The binder, a nanobody, covered a helical surface of the flagellar protein FliS from an unclassified Planctomycetota bacterium, where hydrophobic side chains lay among basic and acidic ones. All structures and binding outcomes described here were computed predictions, not measurements.

Target sequence: MSSKNPVAAYQETSLESAPPIKIVRLLYQSAIRRMEQARRLELPAQVAAFNEAIAKSDAIVTELRFSLDHSHSPDLCQRLEGLYLFVEERLGLAMGERNGEHLLPALTVMRTLLDAWEQVELQVGQAA

Starting binder: QVQLQESGGGLVMTGGSLRLSCAVSGRTLAIFGMAWFRQAPGKEREFVSGMRRSSPKTYSADSVKDRFTISRDKTKNTVYLQMNSLKPEDTAVYYCAASVDDDEDYLQDPDGIVYWGQGTQVTVSS

Backbone model:
Amino acid sequence: MSSKNPVAAYQETSLESAPPIKIVRLLYQSAIRRMEQARRLELPAQVAAFNEAIAKSDAIVTELRFSLDHSHSPDLCQRLEGLYLFVEERLGLAMGERNGEHLLPALTVMRTLLDAWEQVELQVGQAA
Amino acid sequence: QVQLQESGGGLVMTGGSLRLSCAVSGRTLAIFGMAWFRQAPGKEREFVSGMRRSSPKTYSADSVKDRFTISRDKTKNTVYLQMNSLKPEDTAVYYCAASVDDDEDYLQDPDGIVYWGQGTQVTVSS
């Protein structure tokens, strides 16, 4: 139930210290795009571009994790933090082992969470 | 949680010069592109100039290309817009902008900008 209910916690955490829903969506979309780019590169020939794409995605996921406001929805924020740390771990393994297959579980997590954020964004628009 | 604060705006005569500054504070970890936009009264916000944080390569709108130069100070976390040969049509509020994407198309699209400054007024008189 808590993994299916990110709407309430993120709405609460966006009041003062969390970014607006549009910013969260843009961050997710950029991180996913860069992981997808990394998986399409030929290794080892394009390892510099691979590492750059991973580093940019890692920075974005780290920013998402630092933007969590645990004071308002601590249980959901703890779960989101764990998922972001998992994604960061997969990014590190992909870079260290020069293997984009490590990104598939991270992409699954990010795409699932992005879908949840898009549902929140639709609901806010409908309620207004 | 990035904050952008513009300064350096004001009143200047046609043909004059002005340098805008944008102080960047907070967590810039995921910020890869910086840009200047402007909005004249009754018009939409439009791209002026932009650059990647990791590269000296810059992009400018055709209307300002030989007159305006974006630059950065690596040590002060500051972005500048040098404006020369100012014309009355340059009168606008100028906004500093930050993006999580440094591709040229994303830097030029206001809908892809993640953080905006509050703006600084530039007025060019005859």

Residues are numbered sequentially along each chain, not by an antibody scheme. Every mutation was made in the binder, on the best design so far (the template).

## Variant 1

V100F+D101S changed two CDR3 residues: Val100, which rested against target Leu27, and Asp101, which formed salt bridges with target Arg33 and Arg34. Relative to the template, the pair greatly weakened the predicted association. No reliable binding mode emerged, and added bulk, lost charge or both could have been responsible.

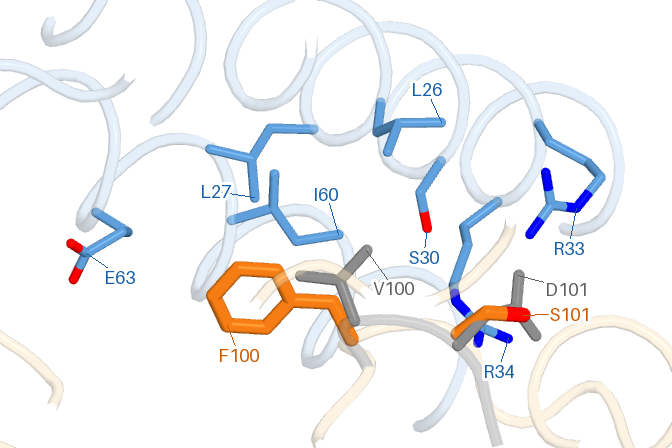
V100F+D101S overlaid on the template's pose near target Leu27, Arg33 and Arg34, with old side chains gray, new ones orange and target residues blue. In every panel, a dashed line is a polar contact in that particular model; the text follows the consensus of the predictions, so the two can differ.

## Variant 2

L29W replaced a CDR1 leucine that contacted target Thr62. Modelled in complex, the variant was seemingly a stronger binder, and it became the template. Trp29 lay across target Ala59, Thr62, Glu63 and Phe66 and hydrogen-bonded to the Ala59 backbone. The indole probably suited this patch by combining a broad face with a hydrogen-bond donor.

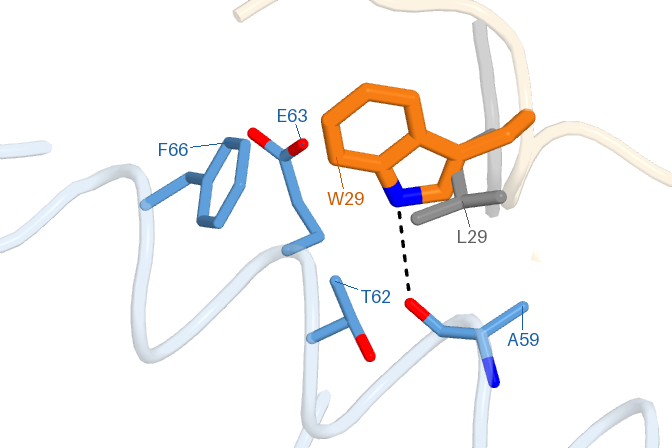
L29W beside target Ala59, Thr62, Glu63 and Phe66.

## Variant 3

V100L+Y106W altered Val100, now touching target Leu27 and Ile60, and CDR3 Tyr106, which packed against and hydrogen-bonded to target Arg33. Were the binder to take on both, the predicted result would be a large loss of binding. The complex could not be modelled with confidence. Either enlarged side chain may have crowded the interface.

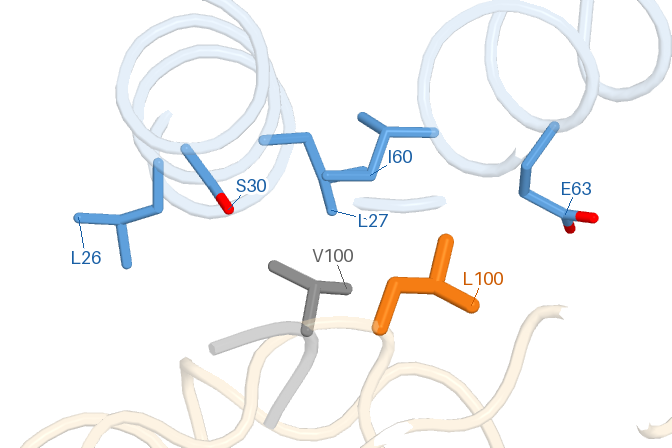
V100L near target Leu26, Leu27 and Ile60.

## Variant 4

P56G+Y106R replaced CDR2 Pro56, which had no persistent target contact, and Tyr106, which lay against target Arg33. The variant was predicted to leave the binder better able to bind, and both mutations were carried forward. Gly56 made no lasting contact, Arg106 packed against Arg33 despite their like charges, and the binder's Val100 backbone gained a hydrogen bond to target Arg34. Arginines can stack, but these contacts did not establish which mutation helped.

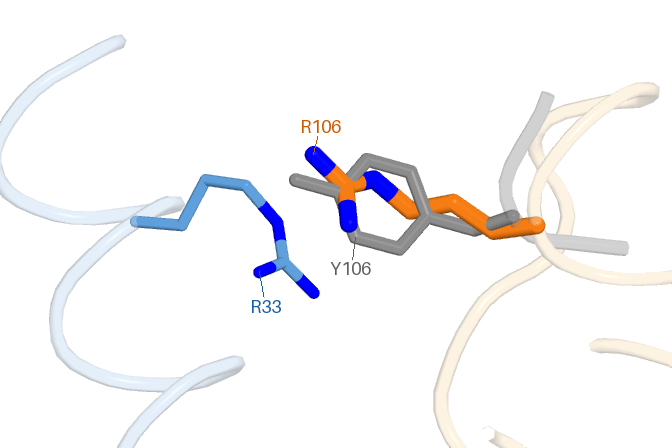
Y106R beside target Arg33.

## Variant 5

F32H+V114I changed CDR1 Phe32, which packed against target Lys56 and Ile60, and CDR3 Val114, which met target Ile23, Leu26 and Leu27. The predicted bond with the target was far weaker than in the template. No dependable pose was found. Histidine may have been too polar for its site, or isoleucine too large.

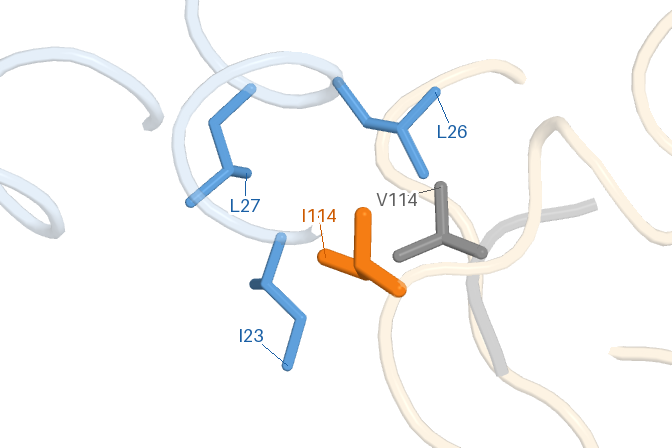
V114I near target Ile23, Leu26 and Leu27.

## Variant 6

R27D+D102I altered two charged residues. CDR1 Arg27 formed a salt bridge with target Glu63, lay against Phe66 and hydrogen-bonded to Ser67, while CDR3 Asp102 paired with target Arg34 and Lys56. The combination appeared highly detrimental to predicted binding. The binder's placement became uncertain, plausibly because both sets of salt bridges were removed and an acid was introduced near Glu63.

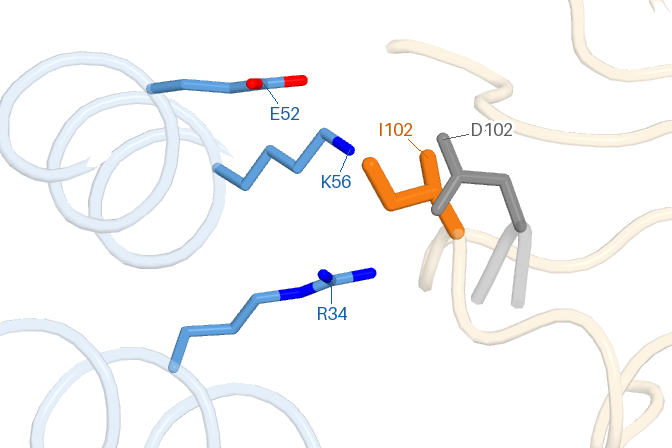
D102I overlaid on the template's pose near target Arg34, Glu52 and Lys56.

## Variant 7

S99A+R106Y changed CDR3 Ser99, which made no sustained target contact, and reverted Arg106, the neighbour of target Arg33. Relative to the template, this weakened the predicted association. Tyr106 still packed against Arg33, but binder Arg27 lost its hydrogen bond to target Ser67, and binder Val100 lost its links to target Arg34 and Ile60. A new salt bridge from binder Asp103 to Arg34 evidently did not compensate. The result fitted a preference for arginine at 106, although S99A might have contributed.

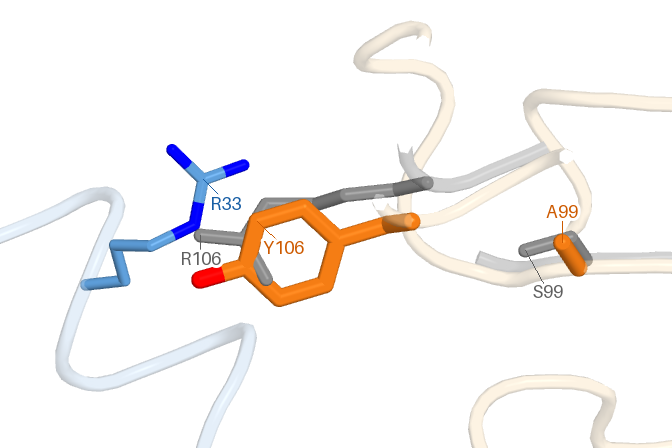
S99A+R106Y with target Arg33.

## Variant 8

W29L reverted the tryptophan that covered target Ala59, Thr62, Glu63 and Phe66. In the modelled complex, the variant was seemingly a much weaker binder. It had no well-defined pose, although leucine had supported one in the starting design. This single change suggested that the template relied on the indole's breadth, its backbone hydrogen bond, or both.

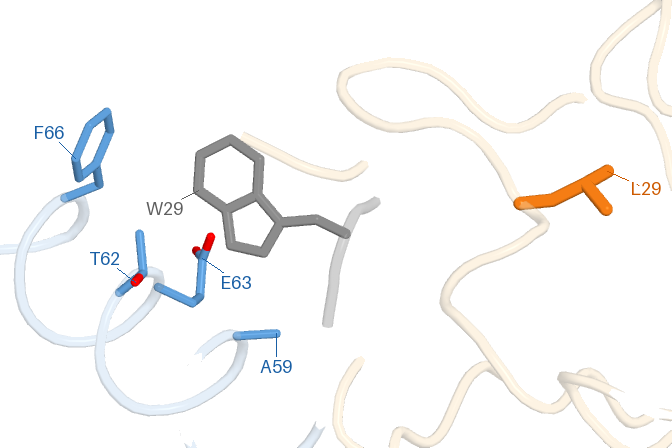
W29L overlaid on the template's pose near target Ala59, Thr62, Glu63 and Phe66.

## Variant 9

W29Y+R106E replaced Trp29, with its hydrogen bond to the target Ala59 backbone, and Arg106, which rested on target Arg33. Adopting both was expected to bring a loss of binding. Tyr29 covered the same patch but hydrogen-bonded to target Glu63 instead, and Glu106 only grazed Arg33. The opposite charge thus produced no salt bridge, though either mutation could explain the decline.

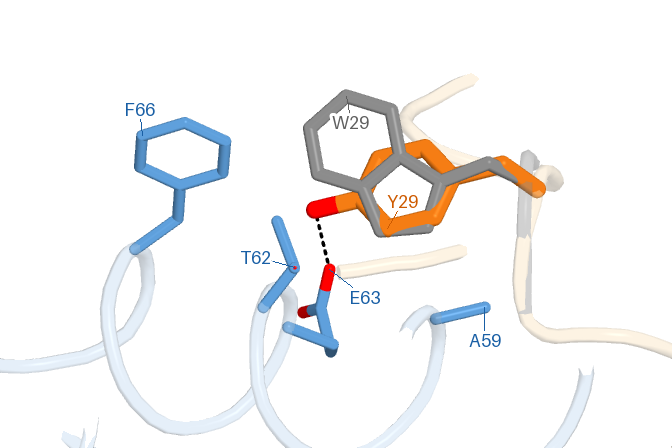
W29Y beside target Ala59, Thr62, Glu63 and Phe66.

## Variant 10

I113L+V114Y changed CDR3 Ile113, which brushed target Leu26, and Val114, which contacted target Ile23, Leu26 and Leu27. The binder was predicted to be much less able to bind. Leu113 had no stable contact, while Tyr114 hydrogen-bonded to the Leu26 backbone and kept Leu26 and Leu27 but not Ile23. Binder Ala30 and Phe32 both lost target Ile60, so the large ring may have shifted the binder.

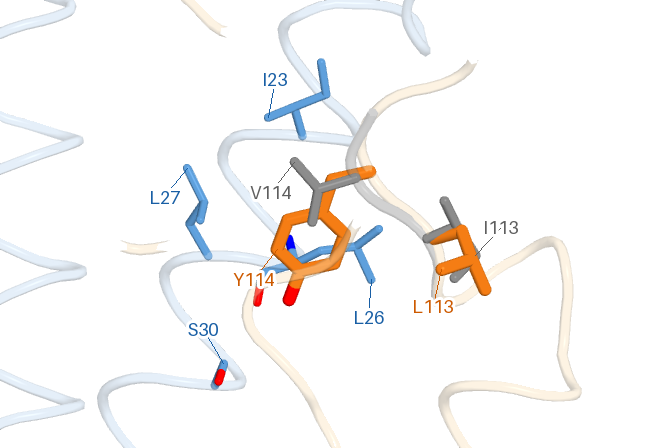
I113L+V114Y near target Ile23, Leu26, Leu27 and Ser30.

## Variant 11

F32Y added a hydroxyl to the ring lying against target Lys56 and Ile60. The computed bond with the target was far weaker than in the template. Tyr32 retained Lys56 but lost Ile60, and binder Val114 came away from target Leu27. The site probably could not accommodate the hydroxyl without displacing the ring from its hydrophobic partner.

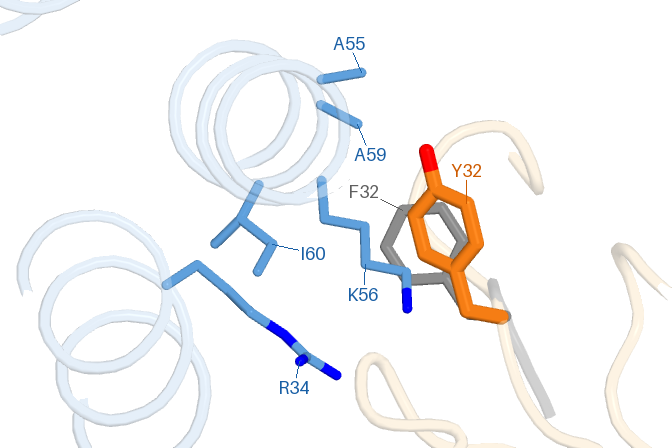
F32Y near target Lys56, Ala59 and Ile60.

## Variant 12

D102H+I113V replaced Asp102, salt-bridged to target Arg34 and Lys56, and Ile113, at the fringe of target Leu26. The pair appeared severely detrimental to predicted binding. No convincing complex was obtained. Losing the acid between two basic residues was the likelier cause, but it was not tested alone.

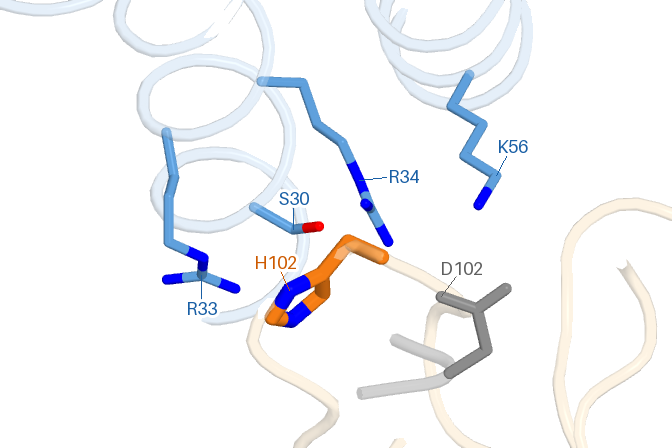
D102H overlaid on the template's pose near target Arg33, Arg34 and Lys56.

## Variant 13

R27N shortened and neutralised the residue that engaged target Glu63, Phe66 and Ser67. Relative to the template, it sharply weakened the predicted association. Asn27 made only a hydrogen bond to Glu63. Arginine's charge and reach were probably both useful, allowing it to pair with the acid while extending to the other two residues.

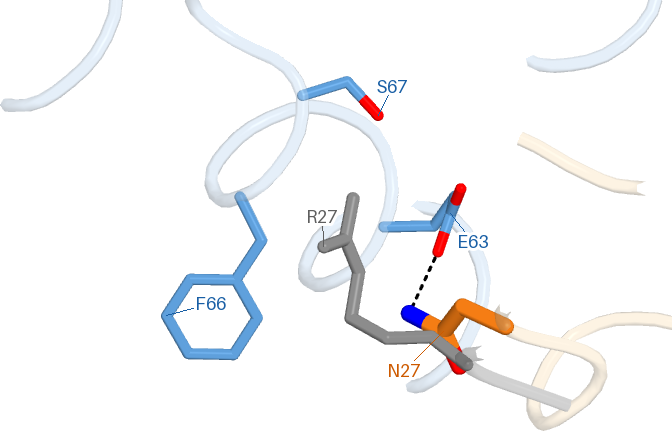
R27N near target Glu63, Phe66 and Ser67.

## Variant 14

W29Y+I113G changed Trp29, on the target patch from Ala59 to Phe66, and Ile113, which skimmed target Leu26. As modelled, the variant was seemingly a far weaker binder. Tyr29 again hydrogen-bonded to Glu63 rather than Ala59, and Gly113 made only marginal contacts. Binder Val100 lost its links to target Arg34 and Ile60, and binder Arg52 approached the like-charged target Lys56. Glycine may have loosened CDR3, adding to any cost of the tyrosine.

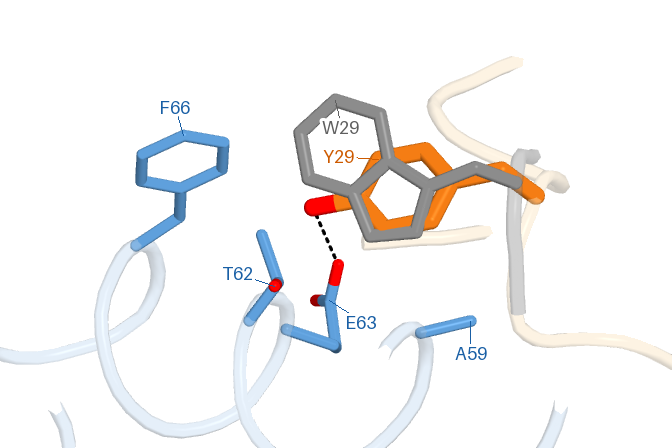
W29Y with target Ala59, Thr62, Glu63 and Phe66.

## Variant 15

R27H+V100W replaced Arg27, the partner of target Glu63, and Val100, which packed against target Leu27, Ser30 and Ile60 and bonded to Arg34 through its backbone. Were the binder to acquire both, a large loss of binding would be expected. The pose could not be assigned reliably. Histidine lacked arginine's reach and dependable charge, and tryptophan may have overfilled the valine's site.

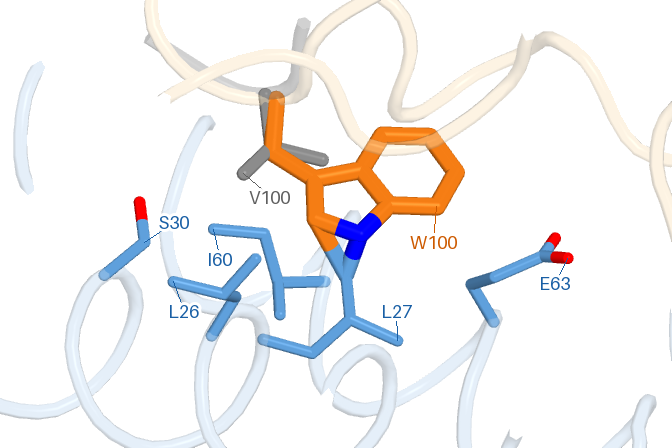
V100W near target Leu26, Leu27, Ser30 and Ile60.

## Variant 16

V100A trimmed the valine lying among target Leu27, Ser30 and Ile60. The binder was predicted to remain about as able to bind, and the template was kept. Ala100 gave up that packing, and its backbone hydrogen-bonded to target Ser30 instead of Arg34. Valine's packing therefore seemed dispensable, or was offset by the new bond.

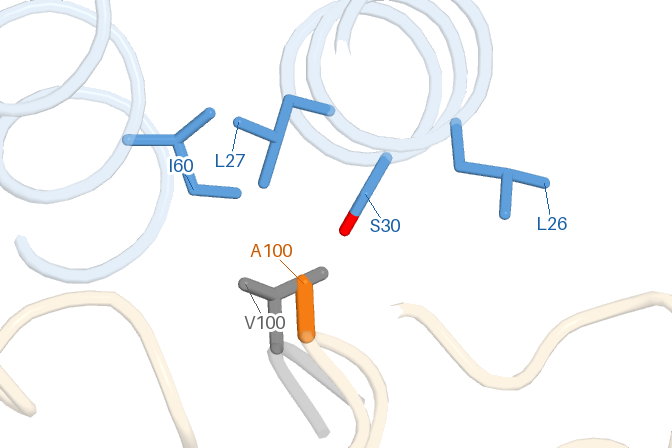
V100A near target Leu26, Leu27, Ser30 and Ile60.

## Variant 17

G112D+V114A changed CDR3 Gly112, in slight contact with target Leu26, and Val114, which packed against target Ile23, Leu26 and Leu27. The predicted bond with the target was stronger than in the template, and both mutations were retained. Neither new side chain made more than glancing contact. However, the binder's Asp111 backbone gained a hydrogen bond to target Lys22, and binder Val100 exchanged target Ile60 for Leu26. The loop may have settled more favourably, though neither mutation could be credited individually.

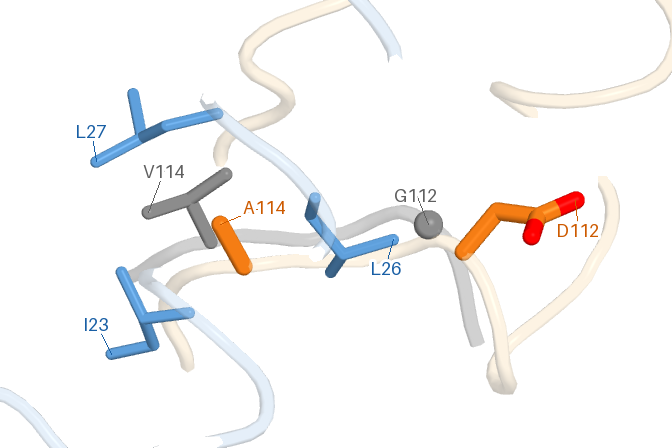
G112D+V114A near target Ile23, Leu26 and Leu27.

## Variant 18

I113R replaced an isoleucine that lightly touched target Lys22 and Leu26. It appeared detrimental to predicted binding. Arg113 merely brushed Leu26. Repulsion from Lys22 or altered loop shape was possible, but the contacts offered no clear explanation.

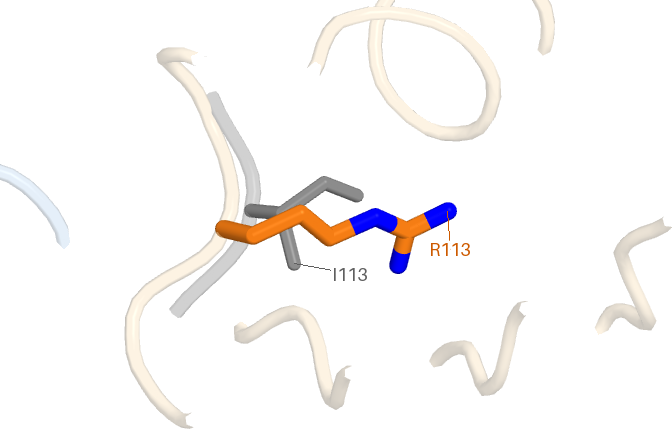
I113R, with no target residue close enough to be drawn.

## Final design

The best design was variant 17, which carried L29W+P56G+Y106R+G112D+V114A. It had a confidently modelled interface and was predicted to bind far better than the starting nanobody.

Final binder: QVQLQESGGGLVMTGGSLRLSCAVSGRTWAIFGMAWFRQAPGKEREFVSGMRRSSGKTYSADSVKDRFTISRDKTKNTVYLQMNSLKPEDTAVYYCAASVDDDEDRLQDPDDIAYWGQGTQVTVSS

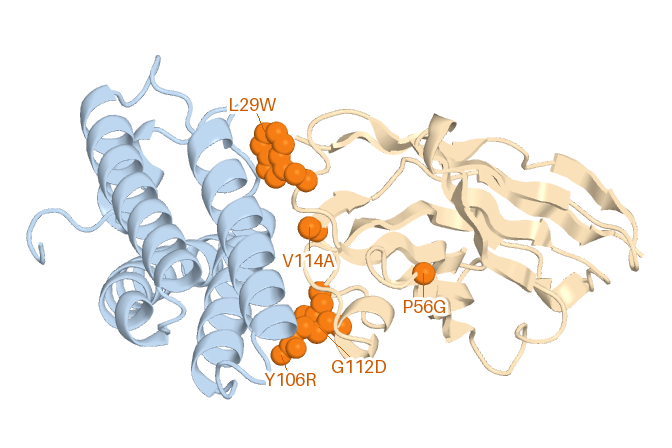
The final complex, with the target pale blue, the binder pale orange and the side chains that differ from the start as orange spheres.

The clearest predicted preferences lay in CDR1, where single mutations isolated them. They favoured a long cation, Arg27, against target Glu63, Phe66 and Ser67; a broad, hydrogen-bonding aromatic, Trp29, over target Ala59 to Phe66; and an unsubstituted ring, Phe32, against target Lys56 and Ile60.

In CDR3, the evidence came mostly from paired mutations. The predictions favoured the acids Asp101 and Asp102 facing target Arg33, Arg34 and Lys56, and small residues at binder positions 100 and 114 near target Leu26 and Leu27. Binder Tyr115 packed against target Ile23 but was never varied. Binder Arg106 was compatible with target Arg33 despite its charge, while the separate roles of binder Gly56 and Asp112 remained unresolved.

The predictions argued against shortening or neutralising binder Arg27, shrinking Trp29, adding polarity to Phe32 or placing arginine at 113. Less directly, they discouraged removing the binder's acids at 101 and 102 or adding bulk at 100 and 114.